Side-chain changes in a minibinder for a GNAT family N-acetyltransferase

The target is a GNAT family N-acetyltransferase from the Bacteroidota/Chlorobiota group.

Target sequence: MTVRKSTLEDIAQLAVLFDRYRVFYNKESDVENAAIFLSERIESRDSEIFVAEAEDGVLAGFVQLYPLFSSTRMKRLWLLNDLYVDPRYRGKHVSVMLIDRAKQLVKETNAVGLILETTKSNVVGNTLYPRTGFTLDEEHNYYSWGE

Starting binder: GKKELEEMKEKVRKVRLKALAVWAAAYAEGKINIKIDKELRKIHRKISNLKDPKEQYKEFKKLLKIPIEYHKMPPQ

Predicted structure:
Amino acid sequence: MTVRKSTLEDIAQLAVLFDRYRVFYNKESDVENAAIFLSERIESRDSEIFVAEAEDGVLAGFVQLYPLFSSTRMKRLWLLNDLYVDPRYRGKHVSVMLIDRAKQLVKETNAVGLILETTKSNVVGNTLYPRTGFTLDEEHNYYSWGE
Amino acid sequence: GKKELEEMKEKVRKVRLKALAVWAAAYAEGKINIKIDKELRKIHRKISNLKDPKEQYKEFKKLLKIPIEYHKMPPQ
Repeated sequence: MTVRKSTLEDIAQLAVLFDRYRVFYNKESDVENAAIFLSERIESRDSEIFVAEAEDGVLAGFVQLYPLFSSTRMKRLWLLNDLYVDPRYRGKHVSVMLIDRAKQLVKETNAVGLILETTKSNVVGNTLYPRTGFTLDEEHNYYSWGE
Repeated sequence: GKKELEEMKEKVRKVRLKALAVWAAAYAEGKINIKIDKELRKIHRKISNLKDPKEQYKEFKKLLKIPIEYHKMPPQ
């Protein structure tokens, strides 16, 4: 199992993983638009995507990071926005490998850190993230406006 | 000229994006498998390394047809 930066060559498999991720979050399946969305992110370099590739070339999972800034720290910040592992590869530490690669990106870019949010009901994520060194932020409210 | 070159680069970008979307849909439907995907990745890389956008455009247009035609090939 090798974790590496994704390229446009990965889109056939990556779009399917991304589509499954979206369906898991109750969105309608749309593999073609998943491919378009991911290709645009890669071409525009407005995200960083890493993939876990098995020895046979099958993509086992991915992580997508969005670049942000910390204004008060005046440095780069990374949002771990998407993390998904194919069910066939679960229980094999693939998510930990992907998270470790995301932490390496923080170091490579001299960023302040890595943030994420997940639903309170996400038992898997809320077990994984503390175990991999994330600290729960209980000091801030999260507000949204729009649809 | 420079304007014509930029127009051809945009044509290449659009046809590549369409090919990638078609491949992803075909992969999701089981019309291409991991062996075919490995070959498509090699071809994509080769085309991306071409220097002439007119050649890139021509080659990416050919790739739009591969998932349909691959269903007709005998098993390896």

Every structure and binding outcome here is a computed prediction, and nothing has been measured.

1. Problem: In the binder's first helix, Ala24 lightly grazes the target's Ile11, Ala12, Ala15, Val16, Val31 and Ala35. What does A24L do? Solution: Predicted binding is far weaker, and the starting design remains the current lead. The mutant cannot be placed reliably on the target, probably because leucine overfills this nonpolar hollow.

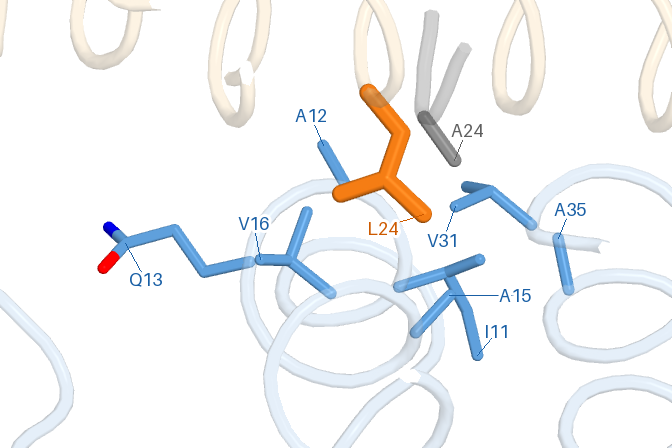
A24L near target Ile11, Ala15, Val31 and Ala35, with the old side chain gray, the new one orange and target residues blue. The close-ups each come from a single predicted structure, whose polar contacts are dashed; the text counts only contacts that most of the models share.

2. Problem: His44, in the binder's second helix, rests against the target's Leu8 and Glu9. How does H44F fare? Solution: Predicted affinity rises, making this the current lead. Phenylalanine keeps the same partners, and its nonpolar ring may better suit the leucine and the glutamate's carbon stem.

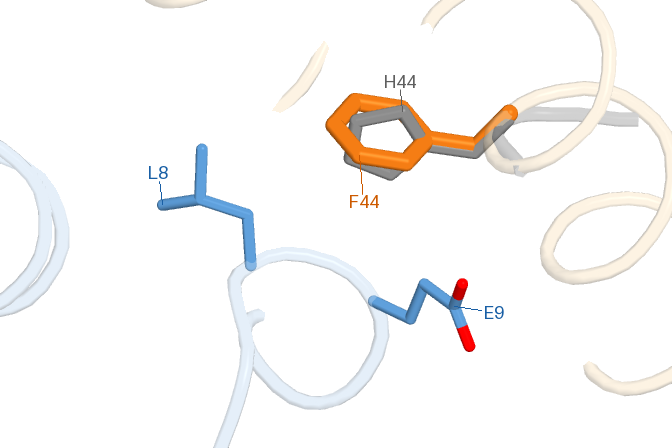
H44F beside target Leu8 and Glu9.

3. Problem: The binder's Phe44 now covers target Leu8 and Glu9. What follows from F44K? Solution: The mutant is predicted to bind much more weakly and is dropped. Lysine hardly reaches either residue, and the binder's Arg16 and Leu20 also lose Leu8. Nonpolar cover seems to matter more here than a charge opposite to the glutamate's.

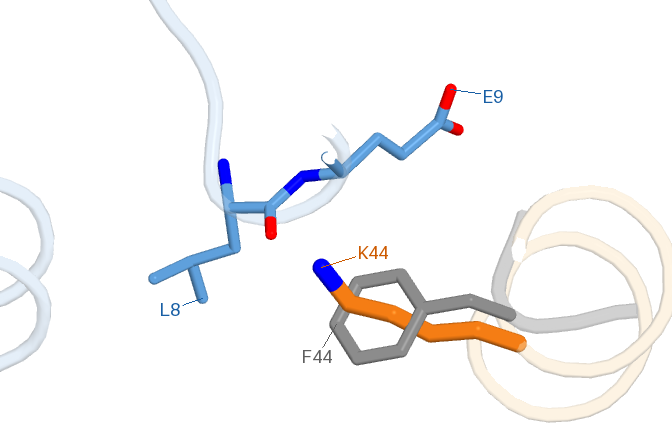
F44K with target Leu8 and Glu9.

4. Problem: In the binder's first helix, Ala21 skims target Glu32, Ala35 and Ile36, while Ala25 leans on Glu32. What happens with A21V and A25K together? Solution: The predicted effect is positive, and both changes enter the current lead. Valine packs against Glu32 and Ile36, and lysine forms a salt bridge with Glu32. Fuller packing, charge pairing or both could be responsible.

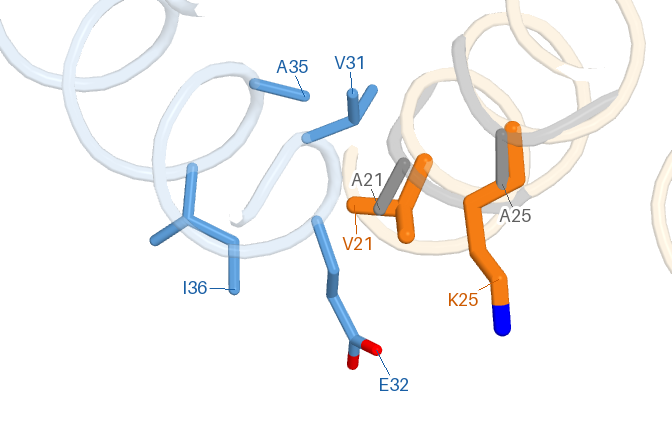
A21V and A25K near target Glu32, Ala35 and Ile36.

5. Problem: The binder's Asp37 hydrogen-bonds to target Gln13. Its Arg41 pairs with target Asp10, touches Glu9, bonds to that residue's backbone and lies near the like-charged Arg4. What do D37N and R41Y do? Solution: Predicted affinity is about level, so the current lead stays. Asparagine bonds to the Glu9 backbone, and tyrosine lies against Leu8 and Glu9. New packing and relief from repulsion may offset the lost salt bridge.

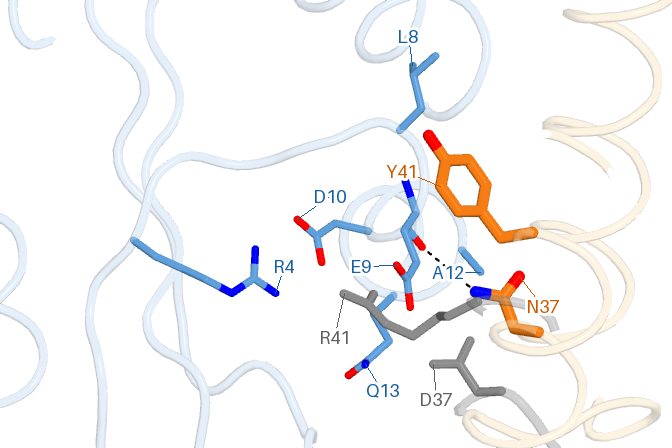
D37N and R41Y near target Arg4, Leu8, Glu9, Asp10 and Gln13.

6. Problem: Met73 sits in a binder loop without lasting target contact. Does M73Q matter? Solution: Predicted binding is essentially unchanged, and methionine stays. Glutamine is no more engaged, which probably explains the indifference.

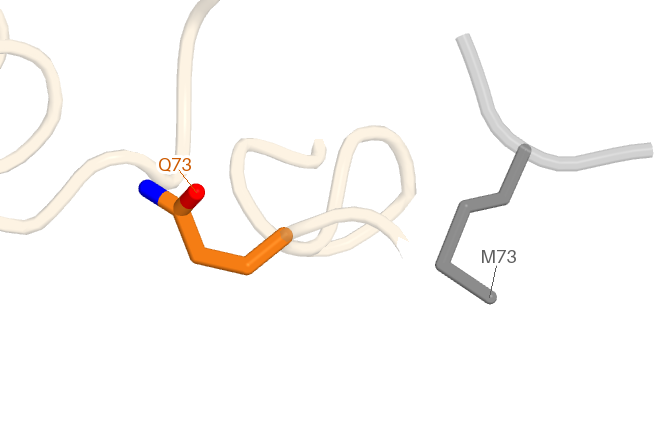
M73Q, with the old binder laid onto the new pose and no target residue close enough to draw.

7. Problem: Ala28, in the binder's first helix, touches target Val31. What comes of A28G? Solution: The mutant is comparable by the score and is not kept. Glycine only brushes target Val16, and the salt bridge from binder Lys25 to target Glu32 disappears. Neither that bridge nor the alanine's methyl group appears essential.

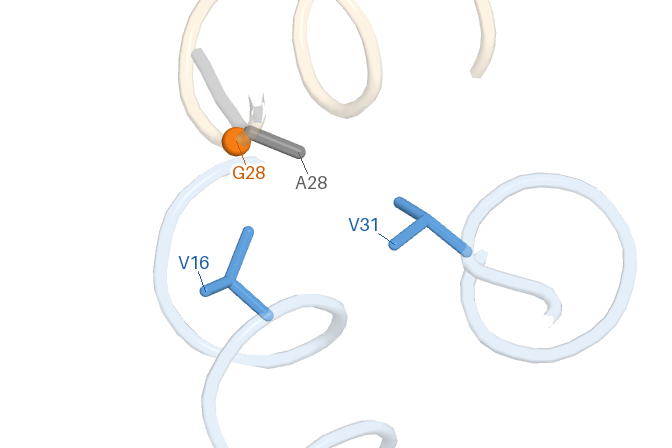
A28G near target Val16 and Val31.

8. Problem: The binder's Val21 sits against target Glu32 and Ile36. How does V21F compare? Solution: Predicted affinity falls, so valine stays. Phenylalanine touches the same residues, so the contacts offer no clear explanation, though the ring may be too bulky to settle comfortably.

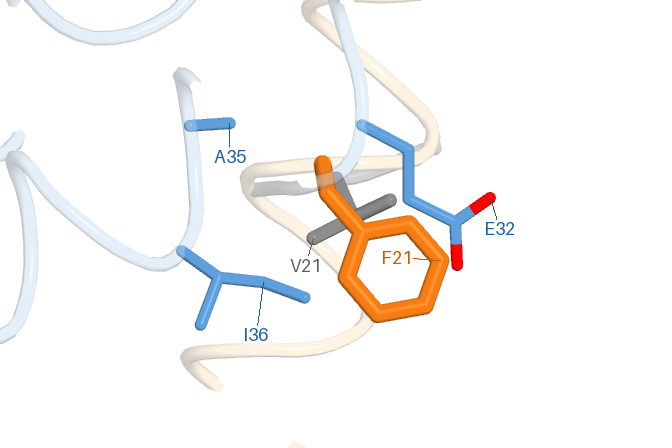
V21F beside target Glu32, Ala35 and Ile36.

9. Problem: In the binder's first helix, Arg13 forms a salt bridge with target Glu43, and Ala24 now rests on target Ala12. What results from R13L with A24L? Solution: The predicted effect is strongly negative, and neither change is kept. No dependable binding arrangement emerges. A24L did this alone in an earlier background, so the cost of replacing the arginine is unknown.

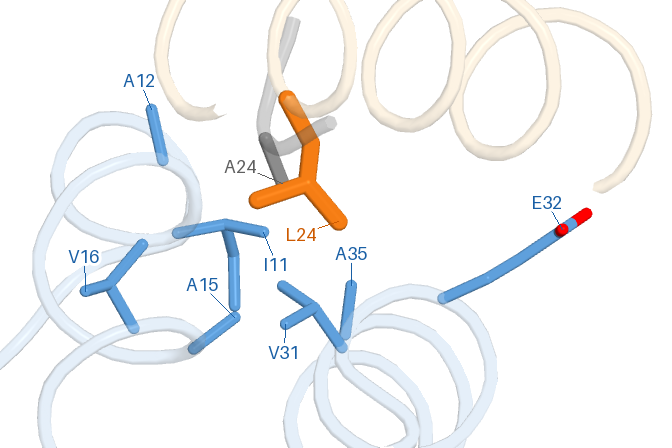
A24L among target Ile11, Ala12, Ala15, Val31 and Ala35.

10. Problem: The binder's Ala24 contacts target Ala12. What about A24V? Solution: This mutant is inferior by the score, and alanine stays. Valine reaches target Ile11, Ala15, Val31 and Ala35, but binder Arg13 loses its bridge to target Glu43, and binder Arg16 leaves target Leu8. The added bulk may lever the helix out of place, so more local contact need not help.

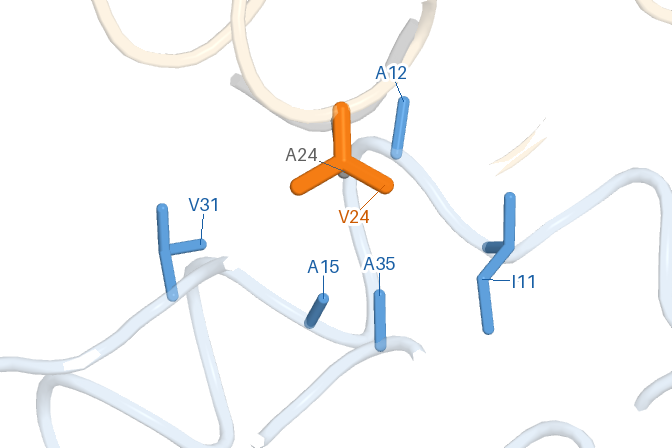
A24V among target Ile11, Ala12, Ala15, Val31 and Ala35.

11. Problem: With binder Ala24 still against target Ala12, how does A24H fare? Solution: Predicted affinity falls steeply, leaving the current lead in place. The mutant has no trustworthy placement. Since nonpolar replacements also do poorly, size is the likely common cause.

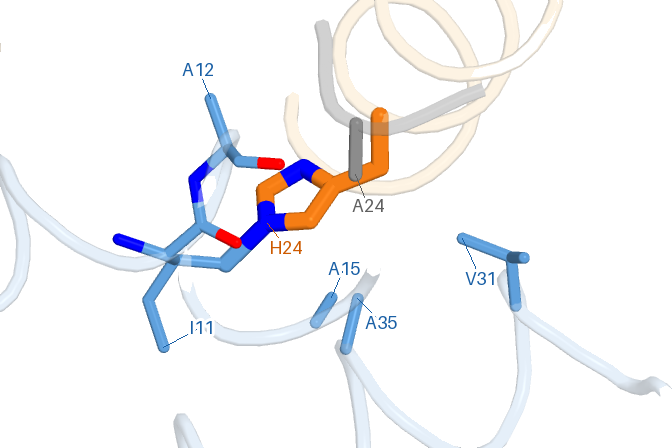
A24H near target Ile11, Ala12, Ala15, Val31 and Ala35.

12. Problem: Lys38, in the binder's second helix, hydrogen-bonds to the backbone of Asp56 in a target loop. What does K38R do? Solution: The predicted effect is neutral, and lysine stays. Arginine makes the same bond, suggesting that either long, positive donor serves.

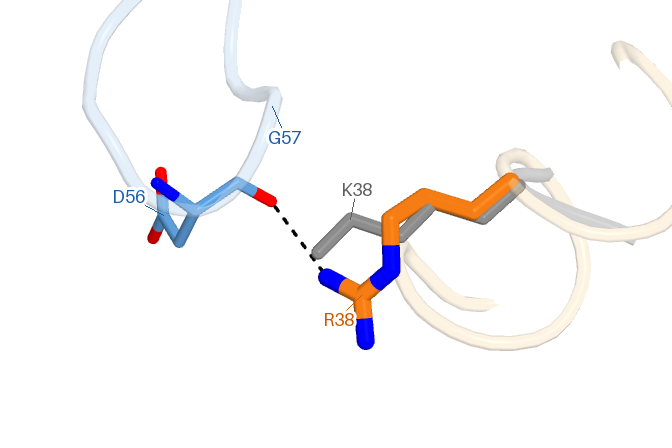
K38R beside target Asp56 and Gly57.

13. Problem: The binder's Ala28 touches target Val31, and its Asp37 bonds to target Gln13. What follows from A28I with D37L? Solution: Predicted binding is much weaker, and both are discarded. Isoleucine contacts Val16 and Val31 on the target, while leucine trades the hydrogen bond for contact with Ala12. Binder Val21 loses target Ile36, and binder Tyr27 loses Ala12. Crowding may shift the first helix, but neither change can be singled out.

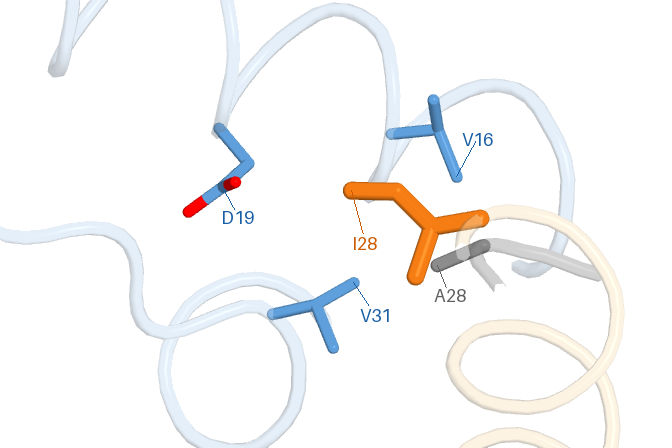
A28I near target Val16, Asp19 and Val31.

14. Problem: Pro67, in the binder's third helix, has no persistent target contact. Does P67V matter? Solution: The mutant is predicted to bind more tightly and becomes the current lead. Valine also stays off the target, but binder Arg41 gains a salt bridge to target Glu53 and a hydrogen bond to the Gly57 backbone. Removing a helix-disrupting proline may steady the fold, though that link is speculative.

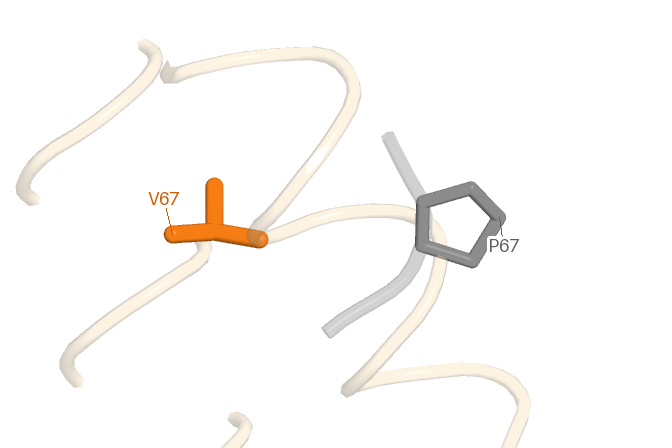
P67V, with the old binder laid onto the new pose and no target residue close enough to draw.

15. Problem: The binder's Phe44 lies against target Leu8 and Glu9. How does F44M compare? Solution: Predicted affinity holds roughly steady, and phenylalanine stays. Methionine covers the same residues, suggesting that this spot favors a sizeable nonpolar group, with or without a ring.

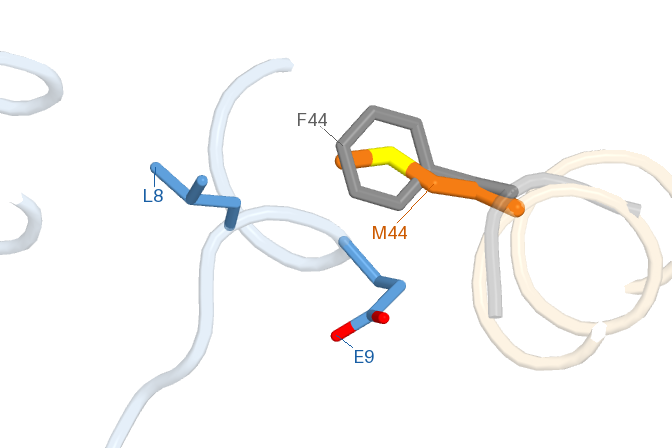
F44M beside target Leu8 and Glu9.

16. Problem: Binder Val21 touches target Glu32 and Ile36, and binder Ala28 touches target Val31. What do V21I and A28G do together? Solution: The mutant is similar by the score, so the current lead stands. Isoleucine keeps valine's partners, and glycine just grazes target Val16. As A28G was neutral earlier, position 21 probably tolerates this modest enlargement.

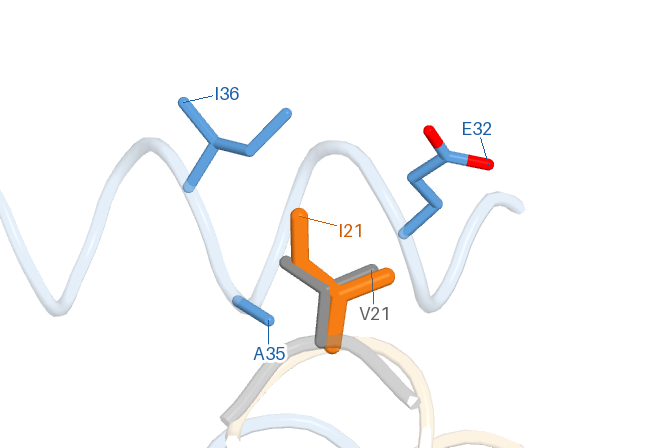
V21I beside target Glu32, Ala35 and Ile36.

17. Problem: In the binder's first helix, Leu17 meets target Ile36, and Tyr27 spreads over target Ala12, Gln13 and Val16. What results from L17W with Y27N? Solution: The mutant is predicted to bind more weakly and is set aside. Tryptophan scarcely touches Ile36. Asparagine contacts Ala12 and bonds to its backbone, but gives up Gln13 and Val16. Lost packing at either position could be the cause.

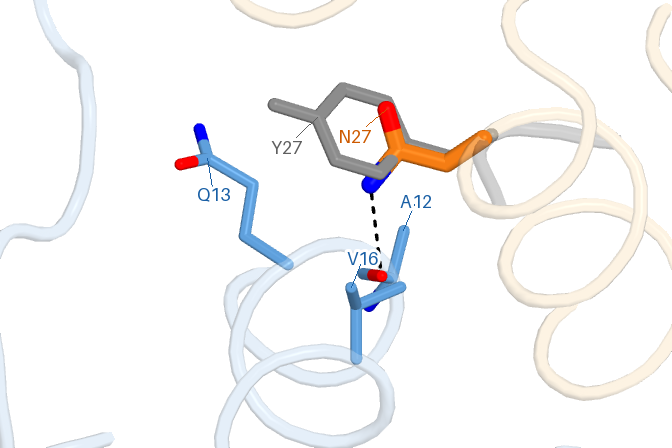
Y27N near target Ala12, Gln13 and Val16.

18. Problem: The binder's Tyr27 covers target Ala12, Gln13 and Val16. What about Y27W? Solution: Predicted binding is much the same, and tyrosine stays. Tryptophan spans the same patch, so a broad aromatic face seems to matter more than the hydroxyl group.

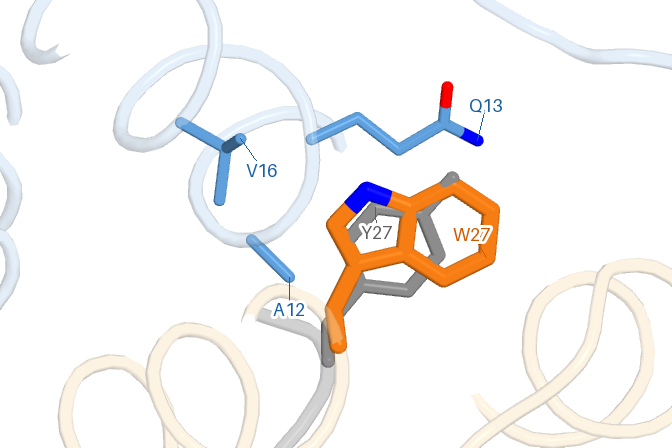
Y27W over target Ala12, Gln13 and Val16.

19. Problem: Arg45, in the binder's second helix, lies against target Glu9 and forms a salt bridge with it. What does R45N do? Solution: Predicted affinity barely moves, and arginine stays. Asparagine still touches Glu9 and hydrogen-bonds to it, so a neutral polar partner appears sufficient.

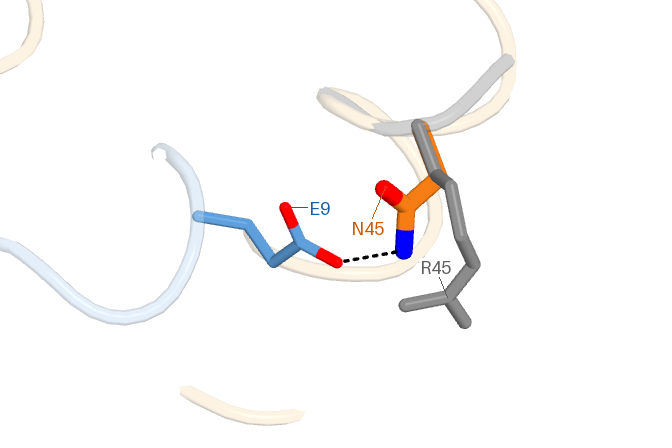
R45N beside target Glu9.

The best design overall carries H44F, A21V, A25K and P67V. It has a confidently modelled interface and is predicted to bind far more tightly than the starting binder.

Final binder: GKKELEEMKEKVRKVRLKALVVWAKAYAEGKINIKIDKELRKIFRKISNLKDPKEQYKEFKKLLKIVIEYHKMPPQ

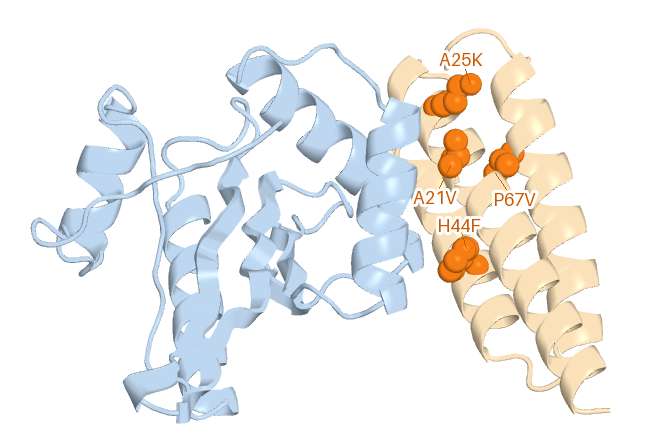
The whole final complex, with the target pale blue, the binder pale orange and side chains that differ from the start as orange spheres.

The predictions favor a binder whose first helix fits closely against the target's helices. Binder position 24 needs to stay small, with alanine preferred. Position 21 suits valine or isoleucine against target Glu32 and Ile36, and position 27 takes a broad aromatic over target Ala12, Gln13 and Val16. In the second helix, position 44 favors phenylalanine or methionine on target Leu8 and Glu9. Binder Leu17, Leu20 and Trp23 supply further packing, though none was varied alone.

Around this core, the modelled binder offers positive charges to the target's acids: Arg13 and Arg16 to Glu43, Lys25 to Glu32, Arg41 to Asp10 and Glu53, and Arg45 to Glu9. Several of these bridges appear individually dispensable. Away from the interface, valine is favored over proline at binder position 67. The predictions argue against larger side chains at 24, phenylalanine at 21, lysine at 44, and the paired changes A28I with D37L and L17W with Y27N.